Target, Ras-associating domain-containing protein from Neoptera: MVPIIVRVICEDVITDVPITPETTCYDVVECCRDPGDDLCNLVQIWRNYERILRSEDKPLEILQEWGPQQDEVKFVLRYTVLSKPDNLVKSEILINAK

Starting antibody Fv, with each chain numbered sequentially: VH: QVQLQQSGPEVVKPGASVKMSCKASGYTFTSYYMHWVRQKPGQGLDWIGYINLRDGSTDYDEKFKGKATLTSDTSTSTAYMELSSLRSEDTAVYYCARPLPDPELSGVIAYWGQGTLVTVSS VL: DIVMTQSPDSLAVSLGERVTMNCKSSQSLYLSPFKQNLLAWYQQKPGQSPKLLIYWASTRESGVPDRFSGSGSGTDFTLTISSVQAEDVAVYYCQQSLSSHTFGGGTKLEIK

The predicted pose of the binder on its target:
């Protein structure tokens, strides 16, 4: 069985994360971030549209929503400490919902 | 407040190139895409393309590929468009424009510059 | 390419009249993951830059008067002005942003 891989981009680093139907965006973020890192968001990008993903969202379900267009979807890790003040959308902060 | 200040009008001859600027203020420049739109005299609106100011990546409408080049200088919060091989039918007002702040609305153009008139006279 | 067709090209109405104008796309503008139609409406008054009125087919932008409303889905969309005011003299454009951000040809509104 060929595993499903989600490619996660963080600045100049690419991490390929194998996923299952039960894998959450929290799990993906934890695979990608270094210990001691600031809080970060997993961001879904399609063309010029972005969606900040919640910790409980499931990457496989997200890809299934996109269907034939899923090859165009990117996942990017963004640290909230680097966020600008004038972009005050609270959903940009994927707080670990622990 | 969000402001987009575009460079002044240009008069050029056929075959020339022009590079115009769009200086942004009142927000974090790199957090938003920048769109460019053409309007020929007495005509409607033509979307040219966008630049993602976070990473510099671009996308163009097919009829502007090879005609328009979008760049930026993040240190001065300025976006640029260069138009090449100008002809009389390229005479138009050219707008830069920024989308709504919500990331899901990056395709929804909301804040427009005043426009740059480019006149190509033969 | 998605073709955007607006009708009518122009219309003239009396103050206070209800106005509808139409925008038709050659392909559905519905984006399933967003559950939204990627269709916007713009107003451009003489000598001015365009102004966003409606996005997602029916969502009114902040500061836009209640008399402006958008409706429709898929390929057929309508902008309605419930009671036309003198300041509504403009050209109105629809725009799809699903693929290549295409504008319609515009509908010119005049007061007779």
């Amino acid at each position: 069985m060929v595993p499903i891989i989600v490619r996660v981009i963080c600045e100049d680093v690419i991490t390929d994360v194998p996923i299952t139907p039960e894998t959450t965006c929290y799990d993906v973020v934890e695979c990608c971030r270094d210990p001691g890192d600031d809080l970060c968001n997993l961001v879904q990008i399609w063309r010029n549209y972005e969606r900040i993903l919640r910790s409980e969202d499931k990457p496989l379900e997200i890809l299934q929503e996109w269907g034939p267009q899923q090859d165009e979807v990117k996942f990017v890790l963004r640290y909230t400490v680097l966020s600008k003040p004038d972009n005050l959308v609270k959903s940009e902060i994927l707080i670990n919902a622990k | 407040q969000v402001q987009l200040q575009q460079s002044g009008p240009e008069v050029v001859k056929p075959g020339a190139s022009v590079k115009m600027s769009c200086k942004a203020s009142g927000y974090t420049f790199t957090s938003y895409y920048m769109h460019w739109v053409r309007q020929k005299p007495g005509q409607g609106l033509d979307w040219i393309g966008y630049i993602n100011l976070r990473d510099g990546s671009t996308d163009y409408d097919e009829k502007f590929k090879g005609k328009a080049t979008l760049t930026s200088d993040t240190s001065t919060s300025t976006a640029y468009m260069e138009l090449s091989s100008l002809r009389s039918e390229d005479t138009a007002v050219y707008y830069c424009a920024r989308p709504l702040p919500d990331p899901e609305l990056s395709g929804v153009i909301a804040y427009w510059g005043q426009g740059t008139l480019v006149t190509v006279s033969s | 390419d998605i073709v955007m067709t607006q009708s009518p090209d122009s219309l003239a109405v009396s103050l206070g009249e209800r106005v509808t104008m139409n925008c038709k796309s050659s392909q559905s503008l519905y984006l399933s993951p967003f559950k939204q139609n990627l269709l916007a409406w713009y107003q451009q008054k003489p000598g001015q830059s365009p102004k966003l009125l409606i996005y997602w087919a029916s969502t009114r932008e902040s500061g836009v008067p209640d008399r402006f409303s958008g409706s429709g889905s898929g390929t057929d969309f309508t902008l309605t002005i419930s009671s036309v005011q003198a300041e509504d003299v403009a050209v109105y454009y629809c725009q799809q942003s699903l693929s290549s951000h295409t504008f319609g040809g515009g509908t010119k509104l005049e007061i007779k």

All structures and effects on binding reported here came from computation rather than experiment.

## Variant 1: H:E104D

H:E104D, in CDR-H3, was predicted to be harmless but no real improvement (H: and L: mark the binder's heavy and light chains; target residues carry no prefix). H:Glu104 made a main-chain hydrogen bond with the backbone of target Glu50 and lay against Arg51. The shorter aspartate kept the bond, which does not involve the side chain, but lost the packing. The starting sequence remained the working design.

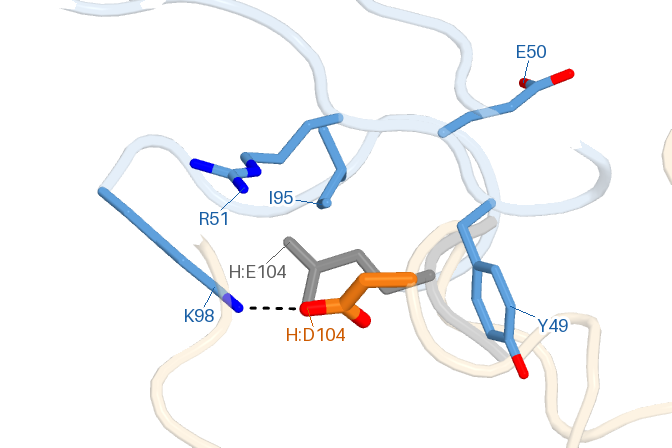
H:E104D, with the old side chain in gray, the new one in orange, and target Tyr49, Glu50, Arg51, Ile95 and Lys98 in blue. Throughout, dashed lines are the polar contacts of just the one model drawn; only those that persist from model to model count as bonds in the text.

## Variant 2: H:E104D and L:S97N

Combining H:E104D with L:S97N, in CDR-L3, was predicted to be helpful, and both mutations entered the working design. This time H:Asp104 exchanged the backbone bond for a salt bridge with target Arg51. L:Asn97 kept the serine's main-chain hydrogen bond to Tyr49 but not its side-chain one. H:Pro103 lost its backbone bond with Glu50, and L:Leu38 its packing with Tyr49. The charge pairing may have contributed, but aspartate alone had been neutral and L:S97N was not tested separately, so the gain belonged to the pair.

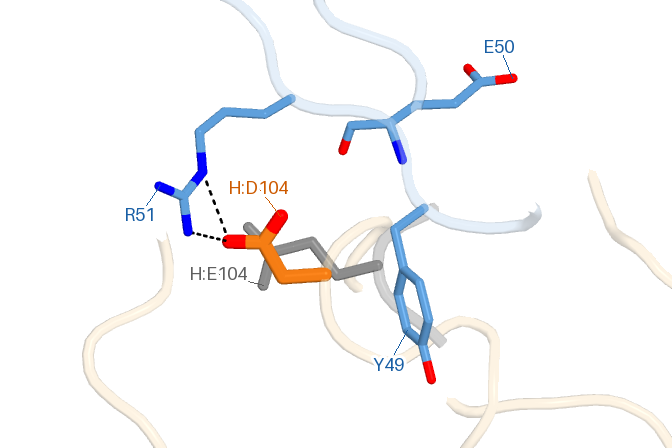
H:E104D beside target Tyr49, Glu50 and Arg51.

## Variant 3: H:Y50R

The CDR-H2 variant H:Y50R was predicted to bind worse and was dropped. Like the tyrosine, arginine rested against target Asn48, and it added a hydrogen bond there. However, the binder shifted, and H:Ser106 lost its main-chain bond to Asn48 and its packing with Asn48 and Tyr49. A long, charged side chain may have fitted here less well than an aromatic ring.

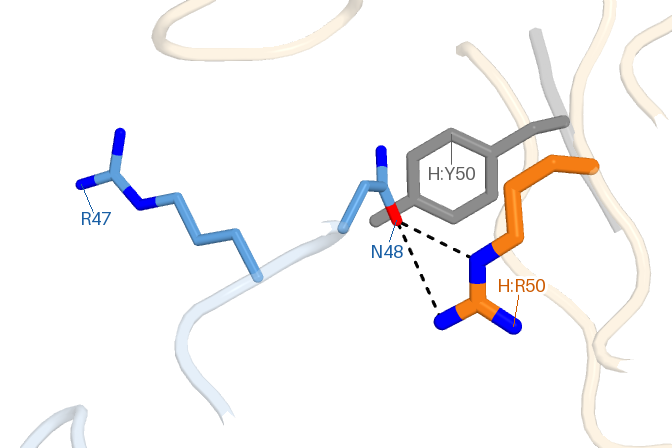
H:Y50R with target Arg47 and Asn48.

## Variant 4: L:L98M and L:H101W

Together, L:L98M and L:H101W in CDR-L3 were predicted to be harmful, and neither was kept. Methionine retained the leucine's main-chain bond to target Arg47 but not its contact with Trp46, while the bulky tryptophan replaced a hydrogen bond to Asn48 with packing. The binder moved, and the salt bridge between H:Asp104 and Arg51 broke. The effects of the two mutations could not be separated.

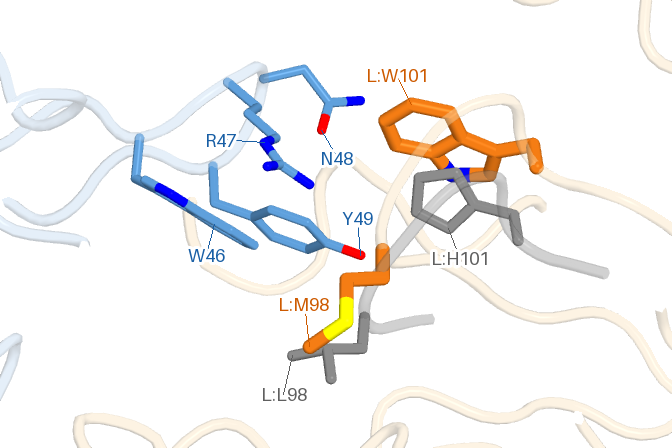
L:L98M and L:H101W with target Trp46, Arg47, Asn48 and Tyr49.

## Variant 5: H:Y27R

H:Y27R, in CDR-H1, was predicted to be harmless, and the working design stayed as it was. The tyrosine only grazed target Asp86, and arginine found no lasting partner despite its complementary charge. The binder shifted, with H:Tyr33 gaining packing and H:Ser106 losing it, to little net effect.

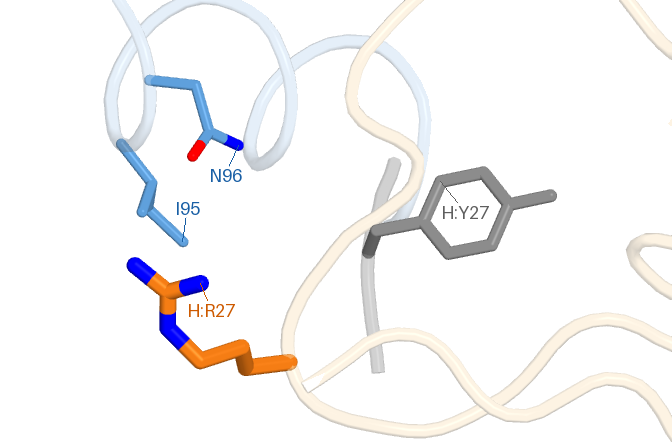
H:Y27R near target Ile95 and Asn96, with the old binder superposed on the new pose.

## Variant 6: L:L31K

L:L31K, in CDR-L1, was predicted to be very harmful and was rejected. The leucine sat against target Trp46 and Trp66. Lysine still touched both rings and added a hydrogen bond to Gln69, while L:Phe34 traded contact with Arg51 for Trp46. The cost of placing a charge on this hydrophobic patch probably outweighed the new bond.

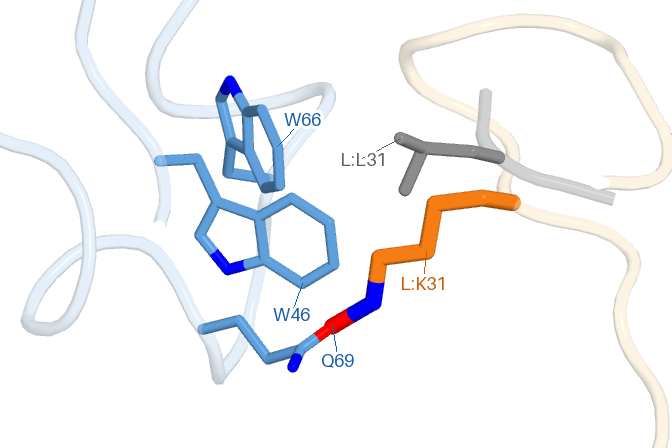
L:L31K with target Trp46, Trp66 and Gln69.

## Variant 7: L:S32K

L:S32K, at the next CDR-L1 position, was predicted to be helpful and was carried forward. Serine and lysine each made only glancing contact with target Glu65, so the contacts did not explain the gain. Longer-range attraction between the lysine and that acidic helix residue was one possible cause.

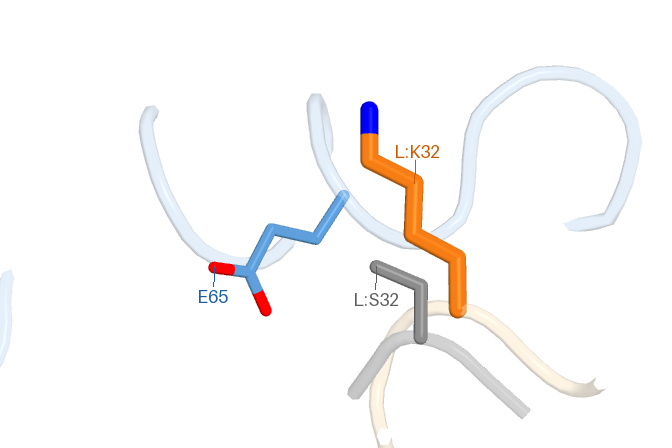
L:S32K beside target Glu65.

## Variant 8: H:S106P

With H:S106P in CDR-H3, the design was predicted to bind far worse, and serine was retained. H:Ser106 had hydrogen-bonded to target Asn48 through both its main chain and its hydroxyl, and had nestled against Asn48 and Tyr49. The proline variant could not be placed reliably on the target, so its contacts were unknown. Proline lacks hydrogen-bond donors and restricts the backbone, and either property could have disrupted the loop's fit.

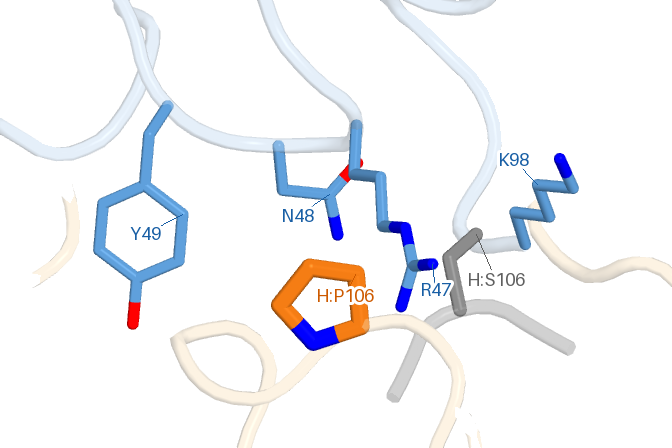
H:S106P with target Arg47, Asn48, Tyr49 and Lys98.

## Variant 9: L:L98P

The CDR-L3 mutation L:L98P was predicted to be harmless but was not adopted. Proline preserved the main-chain bond to target Arg47 and gave up the leucine's contact with Trp46. Among other changes, L:His101 lost its hydrogen bond to Asn48, while L:Phe34 settled against Trp46 and L:Lys32 against Glu65. The leucine side chain thus appeared dispensable, perhaps because other residues compensated.

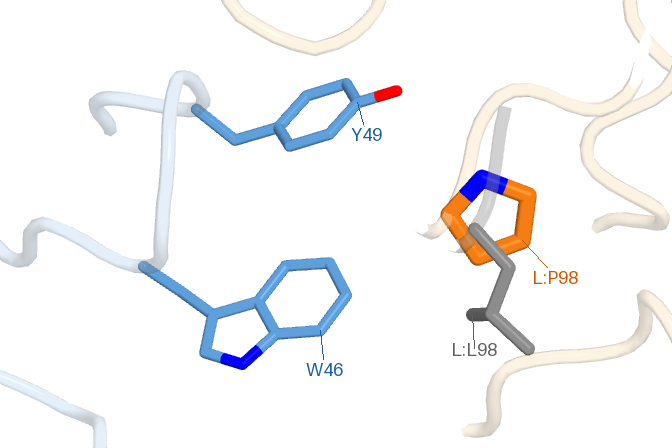
L:L98P with target Trp46 and Tyr49.

## Variant 10: H:Y32Q

H:Y32Q, in CDR-H1, was predicted to be harmful and was discarded. The tyrosine had no persistent contact with the target, and glutamine merely brushed Glu92. H:Tyr33 and H:Pro103 gained contacts with Glu50, but H:Ser106 lost a side-chain hydrogen bond to Asn48. The penalty was probably indirect, arising through the neighboring loops.

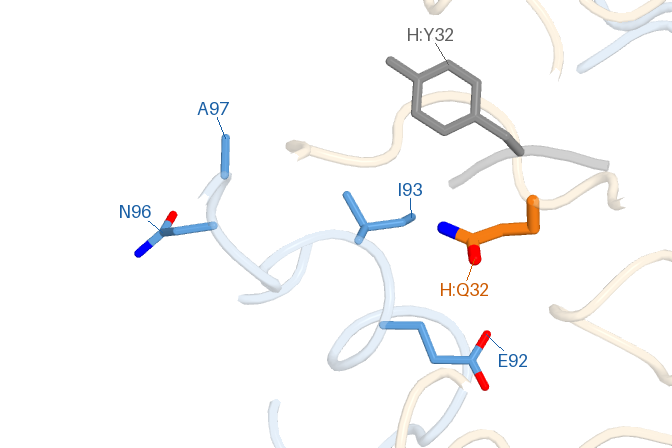
H:Y32Q with target Glu92, Ile93, Asn96 and Ala97.

## Variant 11: H:Y32G

The H:Y32G variant was also predicted to bind worse than the working design. Neither tyrosine nor glycine engaged the target consistently, yet removing the side chain shifted the binder. New contacts from H:Pro103 to Glu50 and from L:Leu38 to Tyr49 did not compensate. The ring may have supported the binder's own loop structure, which a flexible glycine would do poorly.

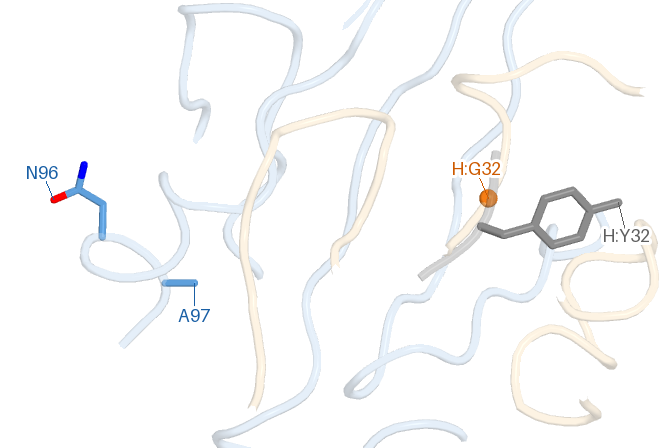
H:Y32G near target Asn96 and Ala97.

## Variant 12: H:D102S

H:D102S, in CDR-H3, was predicted to be strongly harmful, so aspartate stayed. Neither residue held a stable contact with the target. Nevertheless, H:Tyr33 lost its hydrogen bond to Glu50 and H:Asp104 its salt bridge with Arg51, although H:Pro103 and L:Leu38 gained contacts. H:Asp102 may have organized the loop for those polar interactions, or supplied useful negative charge.

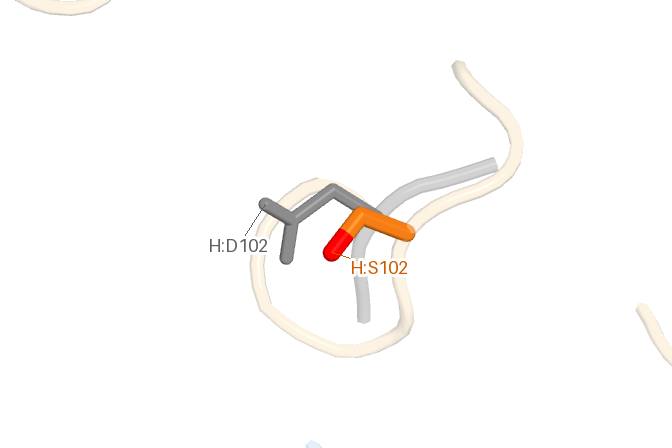
H:D102S, with the old binder overlaid on the new pose and no target residue near enough to draw.

## Variant 13: H:S106N

H:S106N was predicted to be harmless, without a gain that would change the working design. Asparagine reproduced the serine's main-chain bond to target Asn48, its side-chain bond to that residue's backbone, and its packing with Tyr49, though not its other Asn48 contacts. In contrast to proline, another small polar residue seemed able to do much the same job.

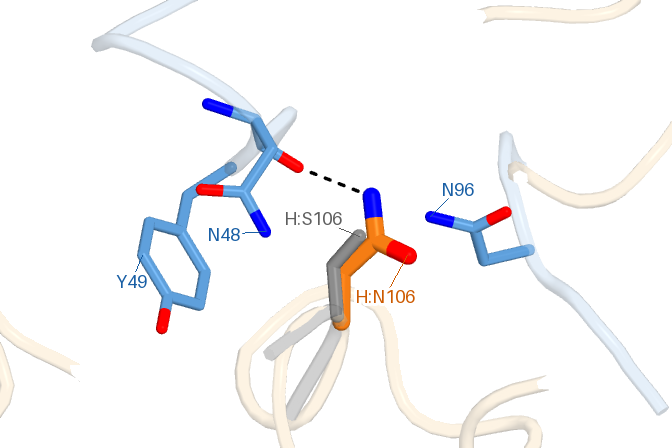
H:S106N with target Asn48, Tyr49 and Asn96.

## Variant 14: H:Y32N

H:Y32N was predicted to be harmful and was set aside. Asparagine, like tyrosine, formed no lasting target contact, but the binder moved and H:Ser106 lost a side-chain bond to Asn48. Glutamine, glycine and asparagine had all fallen short here, consistent with a structural role for the aromatic ring.

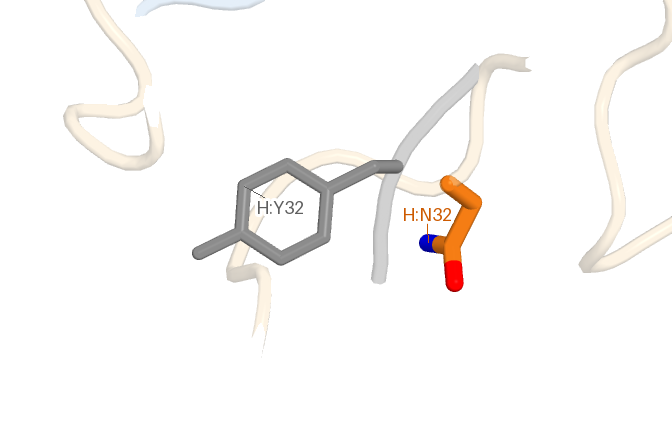
H:Y32N, with the old binder superposed on the new pose and no target residue within drawing range.

## Variant 15: H:G107I

The CDR-H3 variant H:G107I was predicted to bind far worse and was not kept. Glycine lay just within reach of target Asn48 and Tyr49, whereas isoleucine pressed against both. The adjacent H:Ser106 lost hydrogen bonds to Asn48 and gained one to the Glu50 backbone. Despite the added packing, a branched side chain probably crowded this spot or strained a loop conformation suited to glycine.

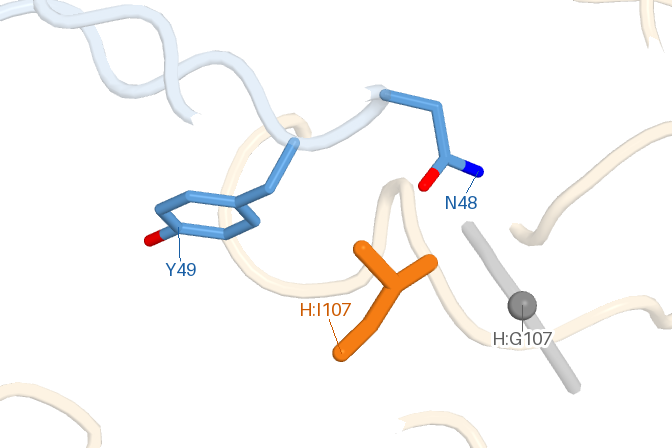
H:G107I with target Asn48 and Tyr49.

## Variant 16: H:P103D

H:P103D, in CDR-H3, was predicted to be helpful and joined the working design. The proline had only skimmed target Asn48, Tyr49 and Glu50. Aspartate lay against Arg51 and hydrogen-bonded to the backbone of Ile52. As the binder shifted, H:Asp104 and H:Ser106 gained bonds to the Glu50 backbone, while H:Ser106 gave up some of its bonding to Asn48. The benefit plausibly came from fuller pairing along this target strand, with added negative charge beside Arg51. Since H:Ser106 had rearranged similarly in variant 15, that change alone was unlikely to explain the isoleucine's penalty.

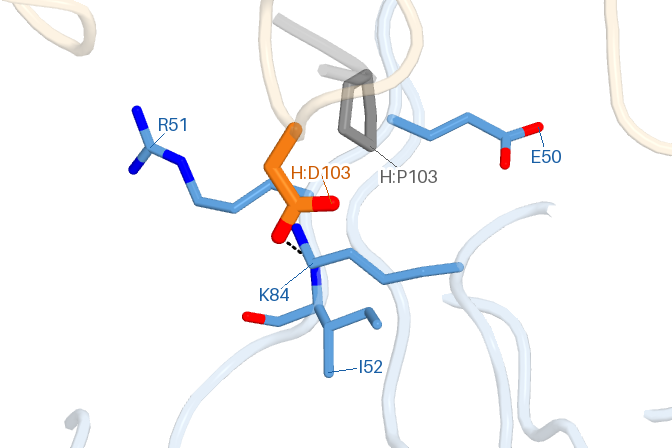
H:P103D with target Glu50, Arg51, Ile52 and Lys84, the old binder being overlaid on the new pose.

## Variant 17: H:S106T

The H:S106T variant was predicted to bind better and became the working design. Threonine made the same hydrogen bonds as serine, to the backbones of target Asn48 and Glu50, so no new contact accounted for the gain. Its extra methyl group may have held the hydroxyl in a favorable orientation.

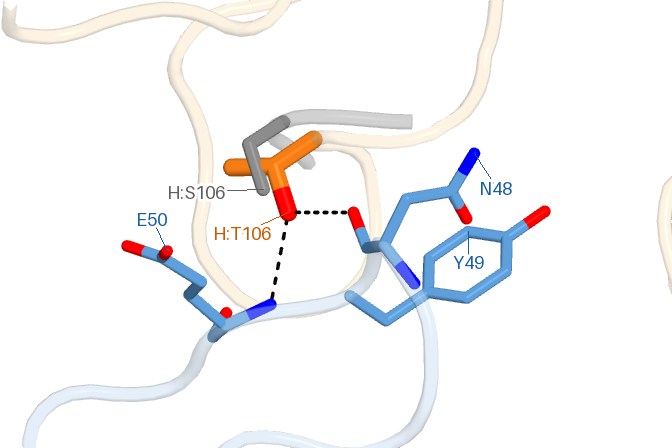
H:S106T with target Asn48, Tyr49 and Glu50.

## Final design

The best design carried H:P103D, H:E104D, H:S106T, L:S32K and L:S97N. It was predicted to bind far better than the starting Fv, and its interface was modelled with confidence.

Final sequence: VH: QVQLQQSGPEVVKPGASVKMSCKASGYTFTSYYMHWVRQKPGQGLDWIGYINLRDGSTDYDEKFKGKATLTSDTSTSTAYMELSSLRSEDTAVYYCARPLPDDDLTGVIAYWGQGTLVTVSS VL: DIVMTQSPDSLAVSLGERVTMNCKSSQSLYLKPFKQNLLAWYQQKPGQSPKLLIYWASTRESGVPDRFSGSGSGTDFTLTISSVQAEDVAVYYCQQNLSSHTFGGGTKLEIK

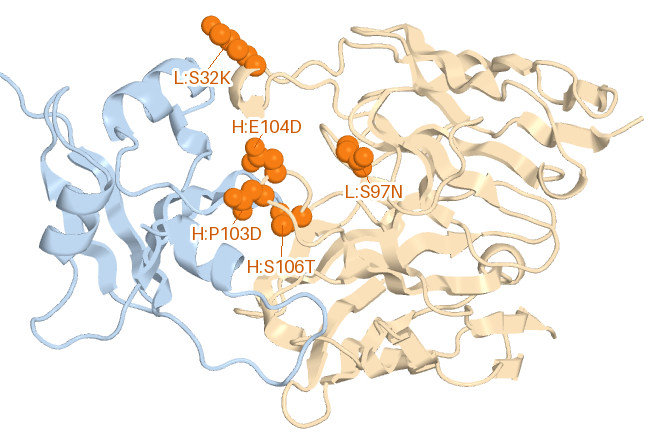
The whole final complex, with the target in pale blue, the binder in pale orange, and side chains that differ from the start as orange spheres.

## What the predictions favored

The predictions favored a CDR-H3 that followed the target from Asn48 to Ile52 with short polar side chains. Aspartates suited H:103 and H:104, where they met Arg51 and bonded to the strand backbone. H:106 needed a small hydrogen-bonding residue, with threonine preferred to serine and asparagine tolerated in an earlier background. H:Tyr33, H:Tyr50, L:Asn97 and L:His101 surrounded the same stretch, and L:98 reached Arg47 through its main chain.

In CDR-L1, the favored design covered the target's aromatic patch of Trp46, Tyr49 and Trp66 with the nonpolar L:Leu31, L:Pro33, L:Phe34 and L:Leu38. Positive charge suited the edge of that patch near Glu65, where L:Lys32 lay close by and L:Lys35 formed a salt bridge.

The predictions disfavored lysine at L:31, arginine at H:50, proline at H:106, bulk in place of H:Gly107, and the combination of L:L98M with L:H101W. An extra hydrogen bond or more packing did not by itself make a mutation helpful. They also favored leaving H:Tyr32 and H:Asp102 intact: neither steadily touched the target, yet every replacement tried was predicted to be harmful.